# Reshaping a minibinder for a Eubacterium CAP domain

An isoleucine sits at the center of this site on a CAP domain-containing protein from Eubacterium, offering a binder both backbone hydrogen bonds and a hydrophobic side chain.

Target: MFYFLSRVRTTECDELFSYTRPDGTSYFTAFKQAGIDDWTRRAENLAEDYDTPAEVVNAWMKSPTHKANIMNGEFEYIGIGCVKVGEHIYWTQEFLTR

Starting minibinder: MRERELLFEADLRRSRDPRGRLTYRGRVSVRDDGETVTFPVEVREVESPAGEVALEIEARIPGFSLENLRFVESLRALVLAQLR

Predicted structure:
């Protein structure tokens, strides 16, 4: 069982909404910090200020890069995070295969 | 200082059951009345009566509320997108 990293990445979006973490490293480093260190592929989708899962998924499916991550059947592990900070709502998907 | 509130999170692993159907199994955490409640969940690919692919969600939720229904909707929407 691996640590769930979506809460960490979703919370970080408040400081910096980017695939680059607030400390300047790639989101990949969050996987290792969550105890996940043996992957062959990983991916992340981020979104902000959608009120419902249907809205955020529809938005990701309209983006070729985000859609490719969702449609990739090779990913074994799927993490989902949803965090509210003030008036903003942040959404994450984390994808992993070993 | 900004207040951070977890609305929900899920951690799922995809596998196949003995009949080749997709199964997603893991844990969900939701915010409930100022506290985080974590429980196991299983999502299974099933065939609907009309022969379409559908999802069955089994969750051991300690209570029943509209907020719990919204987390189920969240899982359904995300997992169904991955089956398209």
């Amino acid at each position: 069982m691996f640590y769930f990293l979506s809460r960490v990445r979703t919370t970080e979006c408040d400081e910096l909404f980017s695939y680059t973490r607030p400390d300047g490293t790639s989101y990949f480093t969050a996987f290792k910090q969550a105890g996940i260190d043996d992957w062959t592929r990983r991916a992340e989708n981020l979104a902000e200020d959608y009120d419902t899962p249907a809205e955020v998924v529809n938005a990701w499916m309209k983006s070729p890069t985000h859609k490719a991550n969702i449609m990739n059947g090779e990913f074994e592990y799927i993490g989902i995070g949803c965090v509210k900070v003030g008036e903003h709502i942040y959404w994450t998907q984390e994808f992993l295969t070993r | 200082m900004r207040e951070r509130e977890l609305l929900f999170e899920a951690d799922l692993r995809r596998s196949r059951d003995p009949r080749g159907r997709l199964t997603y199994r893991g844990r969900v955490s939701v915010r409930d009345d100022g506290e985080t409640v974590t429980f196991p969940v299983e999502v299974r690919e099933v065939e609907s009566p009309a022969g379409e692919v559908a999802l069955e969600i089994e969750a051991r939720i300690p209570g029943f509320s509209l907020e719990n229904l919204r987390f189920v909707e969240s899982l359904r929407a995300l997992v169904l997108a991955q089956l398209r």

That isoleucine, target I80, lies in a strand that pairs with the binder's first strand, while the binder's helix rests alongside. All structures and binding effects here are computed, with no experimental measurement behind them. Each round makes substitutions in the best design so far and is judged against it.

## Round 1: E9L, L12H, A77M

Q: Binder E9 forms a salt bridge with target R7, L12 pairs with target I78, and helix residue A77 touches target P53. How do E9L, L12H and A77M fare?

A: The calculation strongly disfavors them and finds no reliable pose. Losing the salt bridge may contribute.

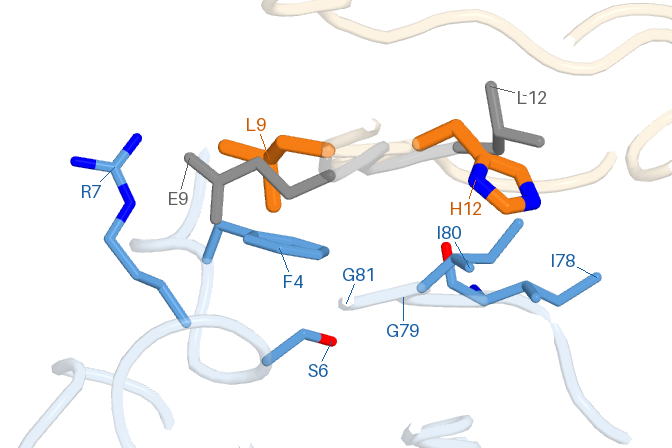
E9L and L12H, overlaid on the earlier pose near target R7 and I78, with old side chains gray, new ones orange and target residues blue. Throughout, dashed lines are the polar contacts of just the one model drawn; only those that persist from model to model count as bonds in the text.

## Round 2: R4W, A10G

Q: Binder loop residue R4 bridges to target D14, and strand residue A10 lies against target I80. What follows from R4W and A10G?

A: A much weaker binder is expected, with no dependable pose. Glycine may loosen the pairing strand.

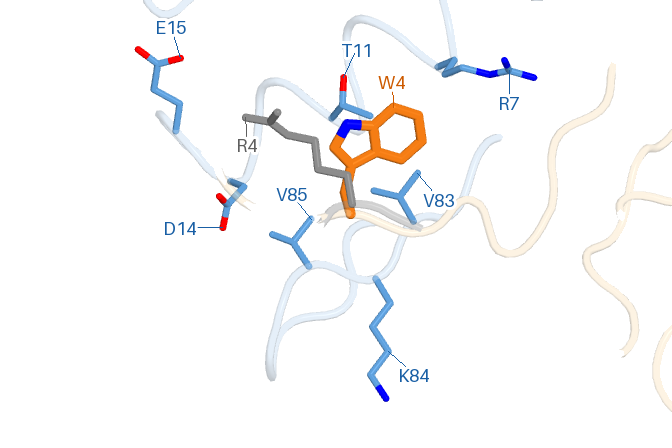
R4W near target T11, D14 and V85.

## Round 3: R4P, F71A, A77T

Q: Binder R4 also touches target T11 and V85. In the helix, F71 has no lasting contact and A77 meets target P53. What about R4P, F71A and A77T?

A: The calculation favors them, and all are kept. P4 retains the packing without the salt bridge, and T77 adds target A54. Proline may steady the loop, though no substitution can take sole credit.

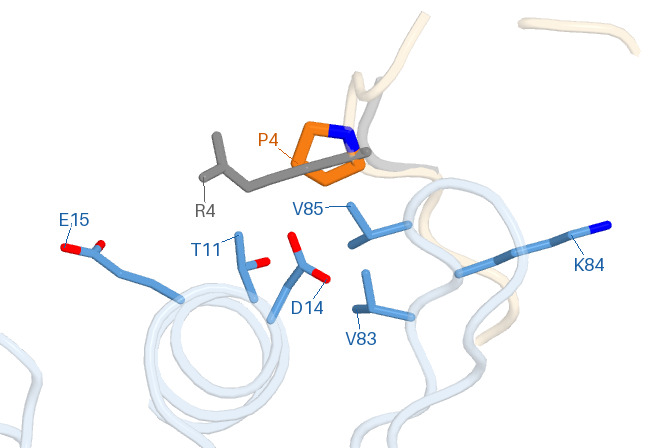
R4P near target T11 and V85.

## Round 4: S29L, R84M

Q: Binder S29, in the third strand, grazes target R7, and terminal R84 grazes target M71. What do S29L and R84M do?

A: Weaker binding is predicted. Both hydrophobic replacements stay peripheral, and binder R14 loses a hydrogen bond to target F75, perhaps indirectly.

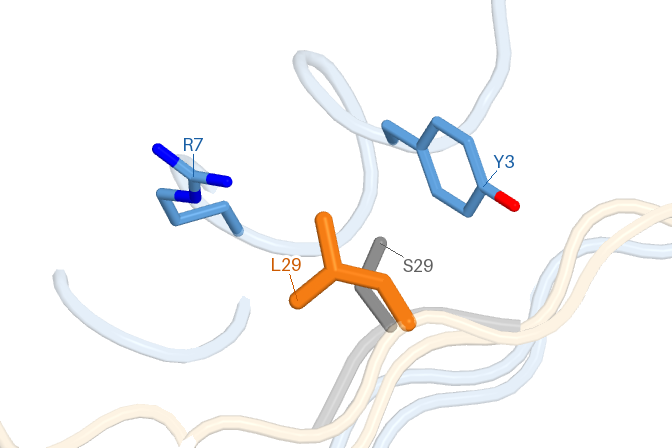
S29L near target Y3 and R7.

## Round 5: A10T, R84Y

Q: With binder A10 against target I80 and R84 skimming target M71, how do A10T and R84Y compare?

A: They are strongly disfavored by the calculation. Their contacts persist, while binder Q82 leaves target I70. That hardly explains so large a drop.

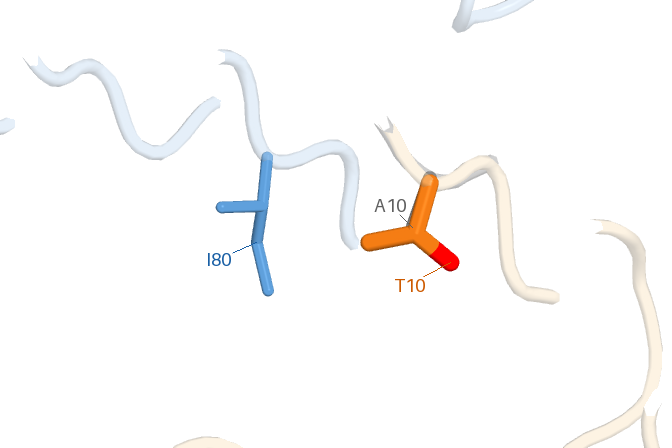
A10T beside target I80.

## Round 6: F8R, A10L

Q: Binder strand residues F8 and A10 both rest on target I80. What happens with F8R and A10L?

A: Expected binding is far weaker, and no convincing pose emerges. Charge and extra bulk probably suit this hydrophobic patch poorly.

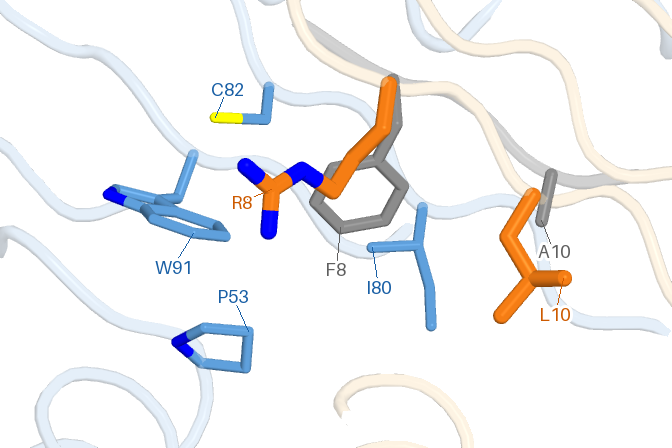
F8R and A10L near target I80, C82 and W91.

## Round 7: R2P, L22F

Q: Binder loop residue R2 bridges to target D14, while second-strand L22 has no regular partner. How do R2P and L22F fare?

A: A stronger binder is expected, so both carry forward. P2 meets target G86 and F22 covers target G73. Glycines leave backbone exposed, which may suit these rings.

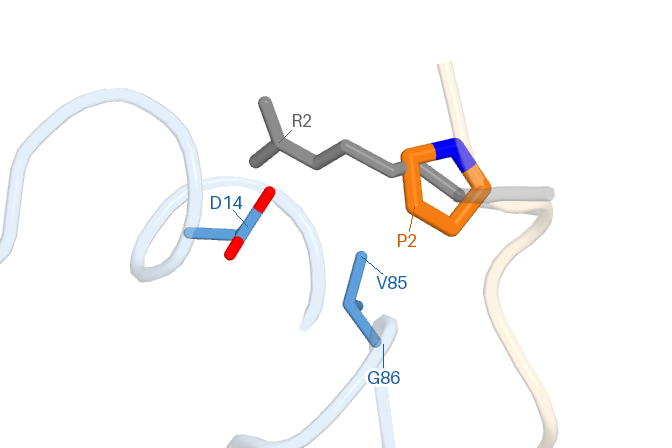
R2P near target D14, V85 and G86.

## Round 8: R27E, S74E

Q: Binder R27, in the third strand, touches target F4, and helix residue S74 brushes target P53. What about R27E and S74E?

A: The calculation disfavors the pair. E74 reaches target P53, but E27 disengages, possibly outweighing that gain.

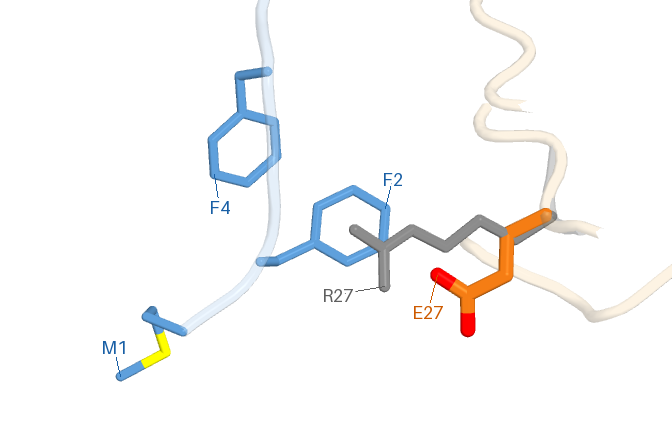
R27E near target F2 and F4.

## Round 9: E5Y, R27K, Q82D

Q: Binder E5 pairs with target K84, R27 touches target F4, and helix residue Q82 spans target I70 and I78. What do E5Y, R27K and Q82D bring?

A: Much weaker binding is predicted. Y5 adds packing against target K84, but K27 loses contact, and D82 seems too short and charged for the isoleucines.

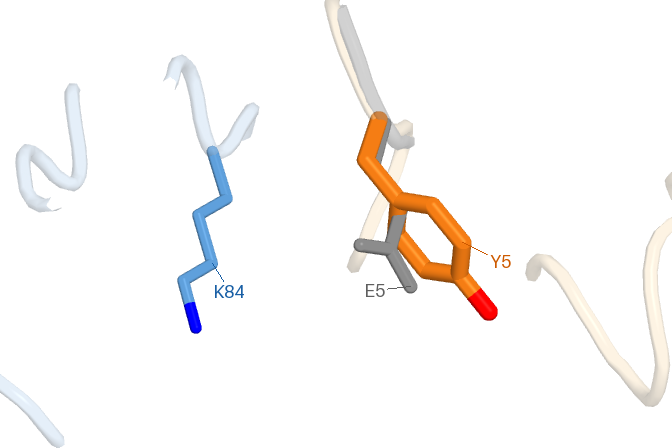
E5Y beside target K84.

## Round 10: S74D, V79L

Q: In the binder's helix, S74 brushes target P53 and V79 lacks a consistent contact. How do S74D and V79L compare?

A: The calculation favors them, making this the best design so far. D74 settles against target P53, L79 grazes target I78 and I80, and binder A81 shifts from target V57 to M61. The helix may sit more snugly.

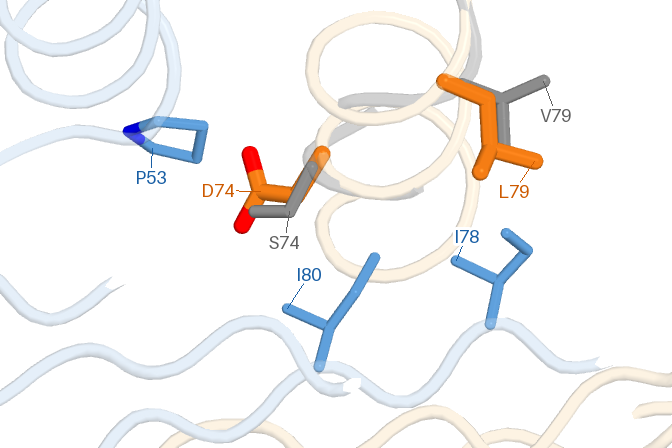
S74D and V79L near target P53, I78 and I80.

## Round 11: D74E, Q82L

Q: Binder D74 meets target P53, and Q82 spans target I70 and I78. What follows from D74E and Q82L?

A: A weaker binder is expected. E74 keeps its partner, but L82 loses target I78, suggesting that reach matters more here than hydrophobicity.

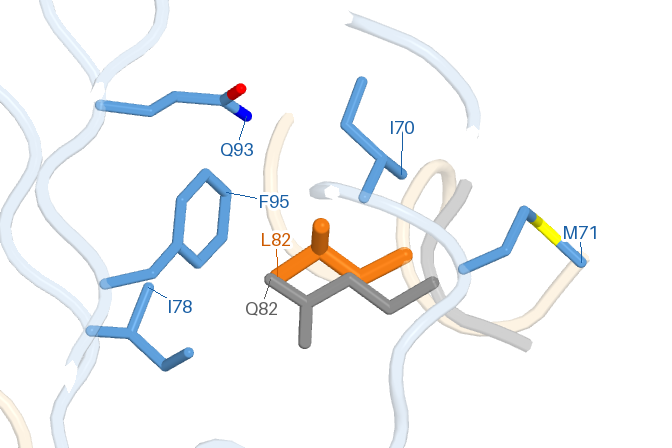
Q82L near target I70 and I78.

## Round 12: L7W, R14M

Q: On the binder's first strand, L7 touches target C82 and K84, and R14 hydrogen-bonds to the backbone of target N72, G73 and F75. What about L7W and R14M?

A: This pair is disfavored by the calculation. W7 adds target I89 and M14 lies along target F75 to I78, but arginine's side-chain hydrogen bonds vanish, a likely cost.

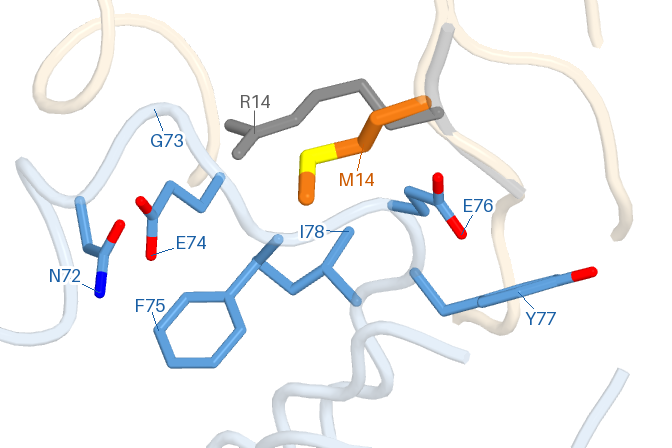
R14M near target N72, G73 and F75.

## Round 13: E5D, D11E

Q: Binder E5 pairs with target K84, and D11, on the same strand, touches target F2. What do E5D and D11E do?

A: Predicted binding is essentially unchanged, and neither is kept. Charges and existing contacts are preserved, and E11's new hydrogen bonds to the backbone of target F4 and L5 bring no evident net gain.

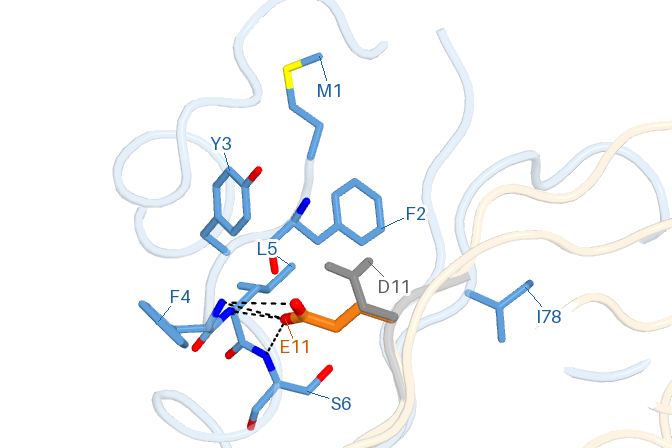
D11E near target F2, F4 and L5.

## Round 14: P2Y, A10I, R27I

Q: Binder P2 touches target V85 and G86, A10 target I80, and R27 now target Y3. How do P2Y, A10I and R27I fare?

A: The calculation disfavors them. Those contacts survive, but binder F8 and Q82 leave target I80 and I70, respectively. Bulk at position 10 may displace its neighbors.

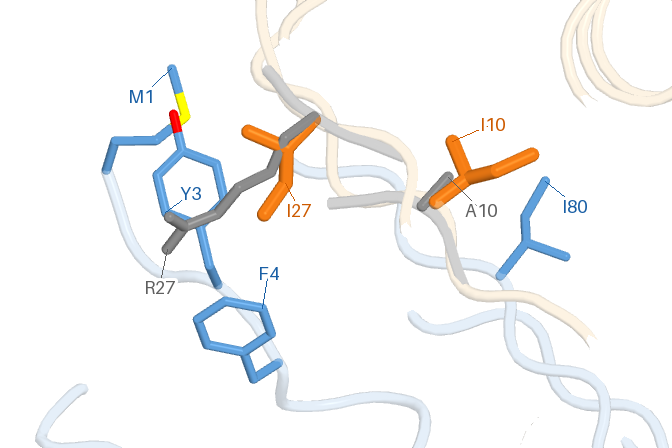
A10I and R27I near target Y3, F4 and I80.

## Round 15: R16G, F22Y

Q: Binder strand residue R16 skims target G73, which binder F22 covers. What happens with R16G and F22Y?

A: Binding is expected to weaken. G16 loses touch and Y22 only grazes target G73. The hydroxyl may fit poorly, or glycine may loosen the strand.

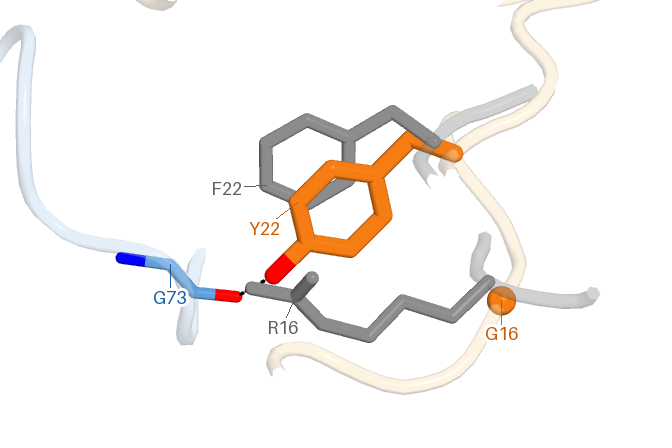
F22Y and R16G near target G73.

## Round 16: P4A, R14E, A81K

Q: Binder P4 touches target T11 and V85, R14 grips the loop around target G73, and A81 meets target M61. What do P4A, R14E and A81K bring?

A: The calculation strongly disfavors this set. A4 makes only glancing contact and K81 moves to target I70. E14 loses the loop hydrogen bonds, probably because glutamate cannot donate to backbone carbonyls.

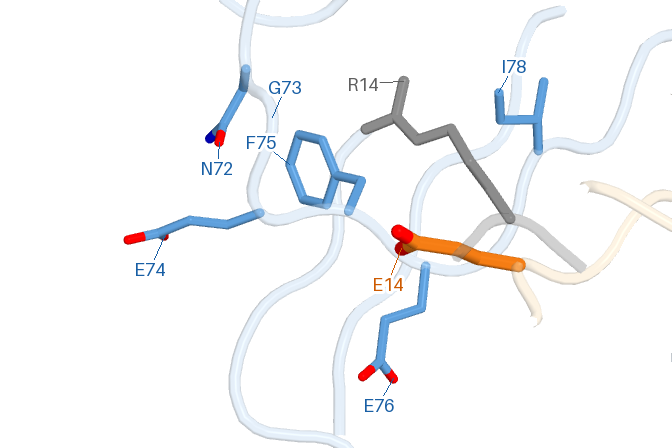
R14E near target N72, G73 and E76.

## Round 17: L6S, D74P

Q: Binder strand residue L6 leans on target R7, and D74 on target P53. How do L6S and D74P compare?

A: A weaker binder is predicted. S6 scarcely reaches target R7. P74 keeps its contact but may distort the helix, as binder A81 leaves target M61.

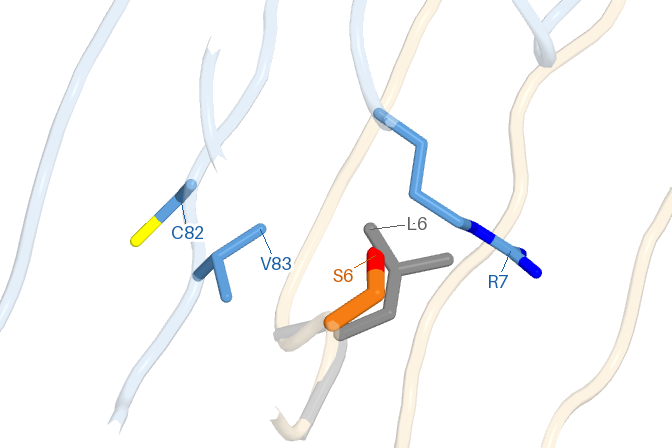
L6S near target R7, C82 and V83.

## Round 18: A10L, R13F, R16T

Q: On the binder's first strand, A10 touches target I80, R13 sits near like-charged target R98, and R16 skims target G73. What about A10L, R13F and R16T?

A: Far weaker binding is expected. F13 gains target F2 and Y77, but T16 disengages, and binder R14 and F22 lose contacts around target G73. L10 still meets target I80 and may wedge the partners apart.

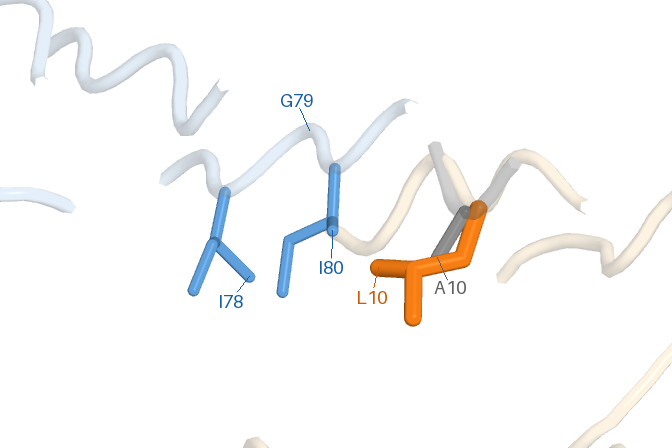
A10L near target I78, G79 and I80.

## What this target wants

The best design overall comes from round 10. It carries R2P, R4P, L22F, F71A, S74D, A77T and V79L, and is expected to bind far more strongly than the start, with a confidently modeled interface.

Final design: MPEPELLFEADLRRSRDPRGRFTYRGRVSVRDDGETVTFPVEVREVESPAGEVALEIEARIPGFSLENLRAVEDLRTLLLAQLR

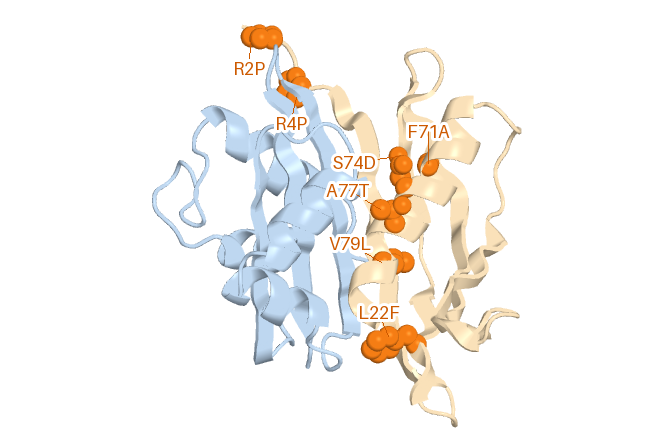
The final complex, with the target pale blue, the binder pale orange and substituted side chains as orange spheres.

The predictions favor a binder strand, residues 5 to 14, paired with the target backbone from K84 to E76. It presents hydrophobic F8 and small A10 to target I80, acidic E9 to target R7, and hydrogen-bond-donating R14 to the loop around target G73, which binder F22 also covers. Prolines at binder positions 2 and 4 suit the surface around target V85. On the helix, the favored arrangement puts D74 and T77 at target P53, small A81 at target M61, and long, neutral Q82 across target I70 and I78.

The calculation disfavors every variant that replaces binder A10, R14, R27 or Q82, as well as those with arginine at position 8 or glutamate or proline at 74. Because substitutions always come in groups, these preferences are inferences, but added packing rarely seems to repay a disturbed strand or a looser grip on the target loop.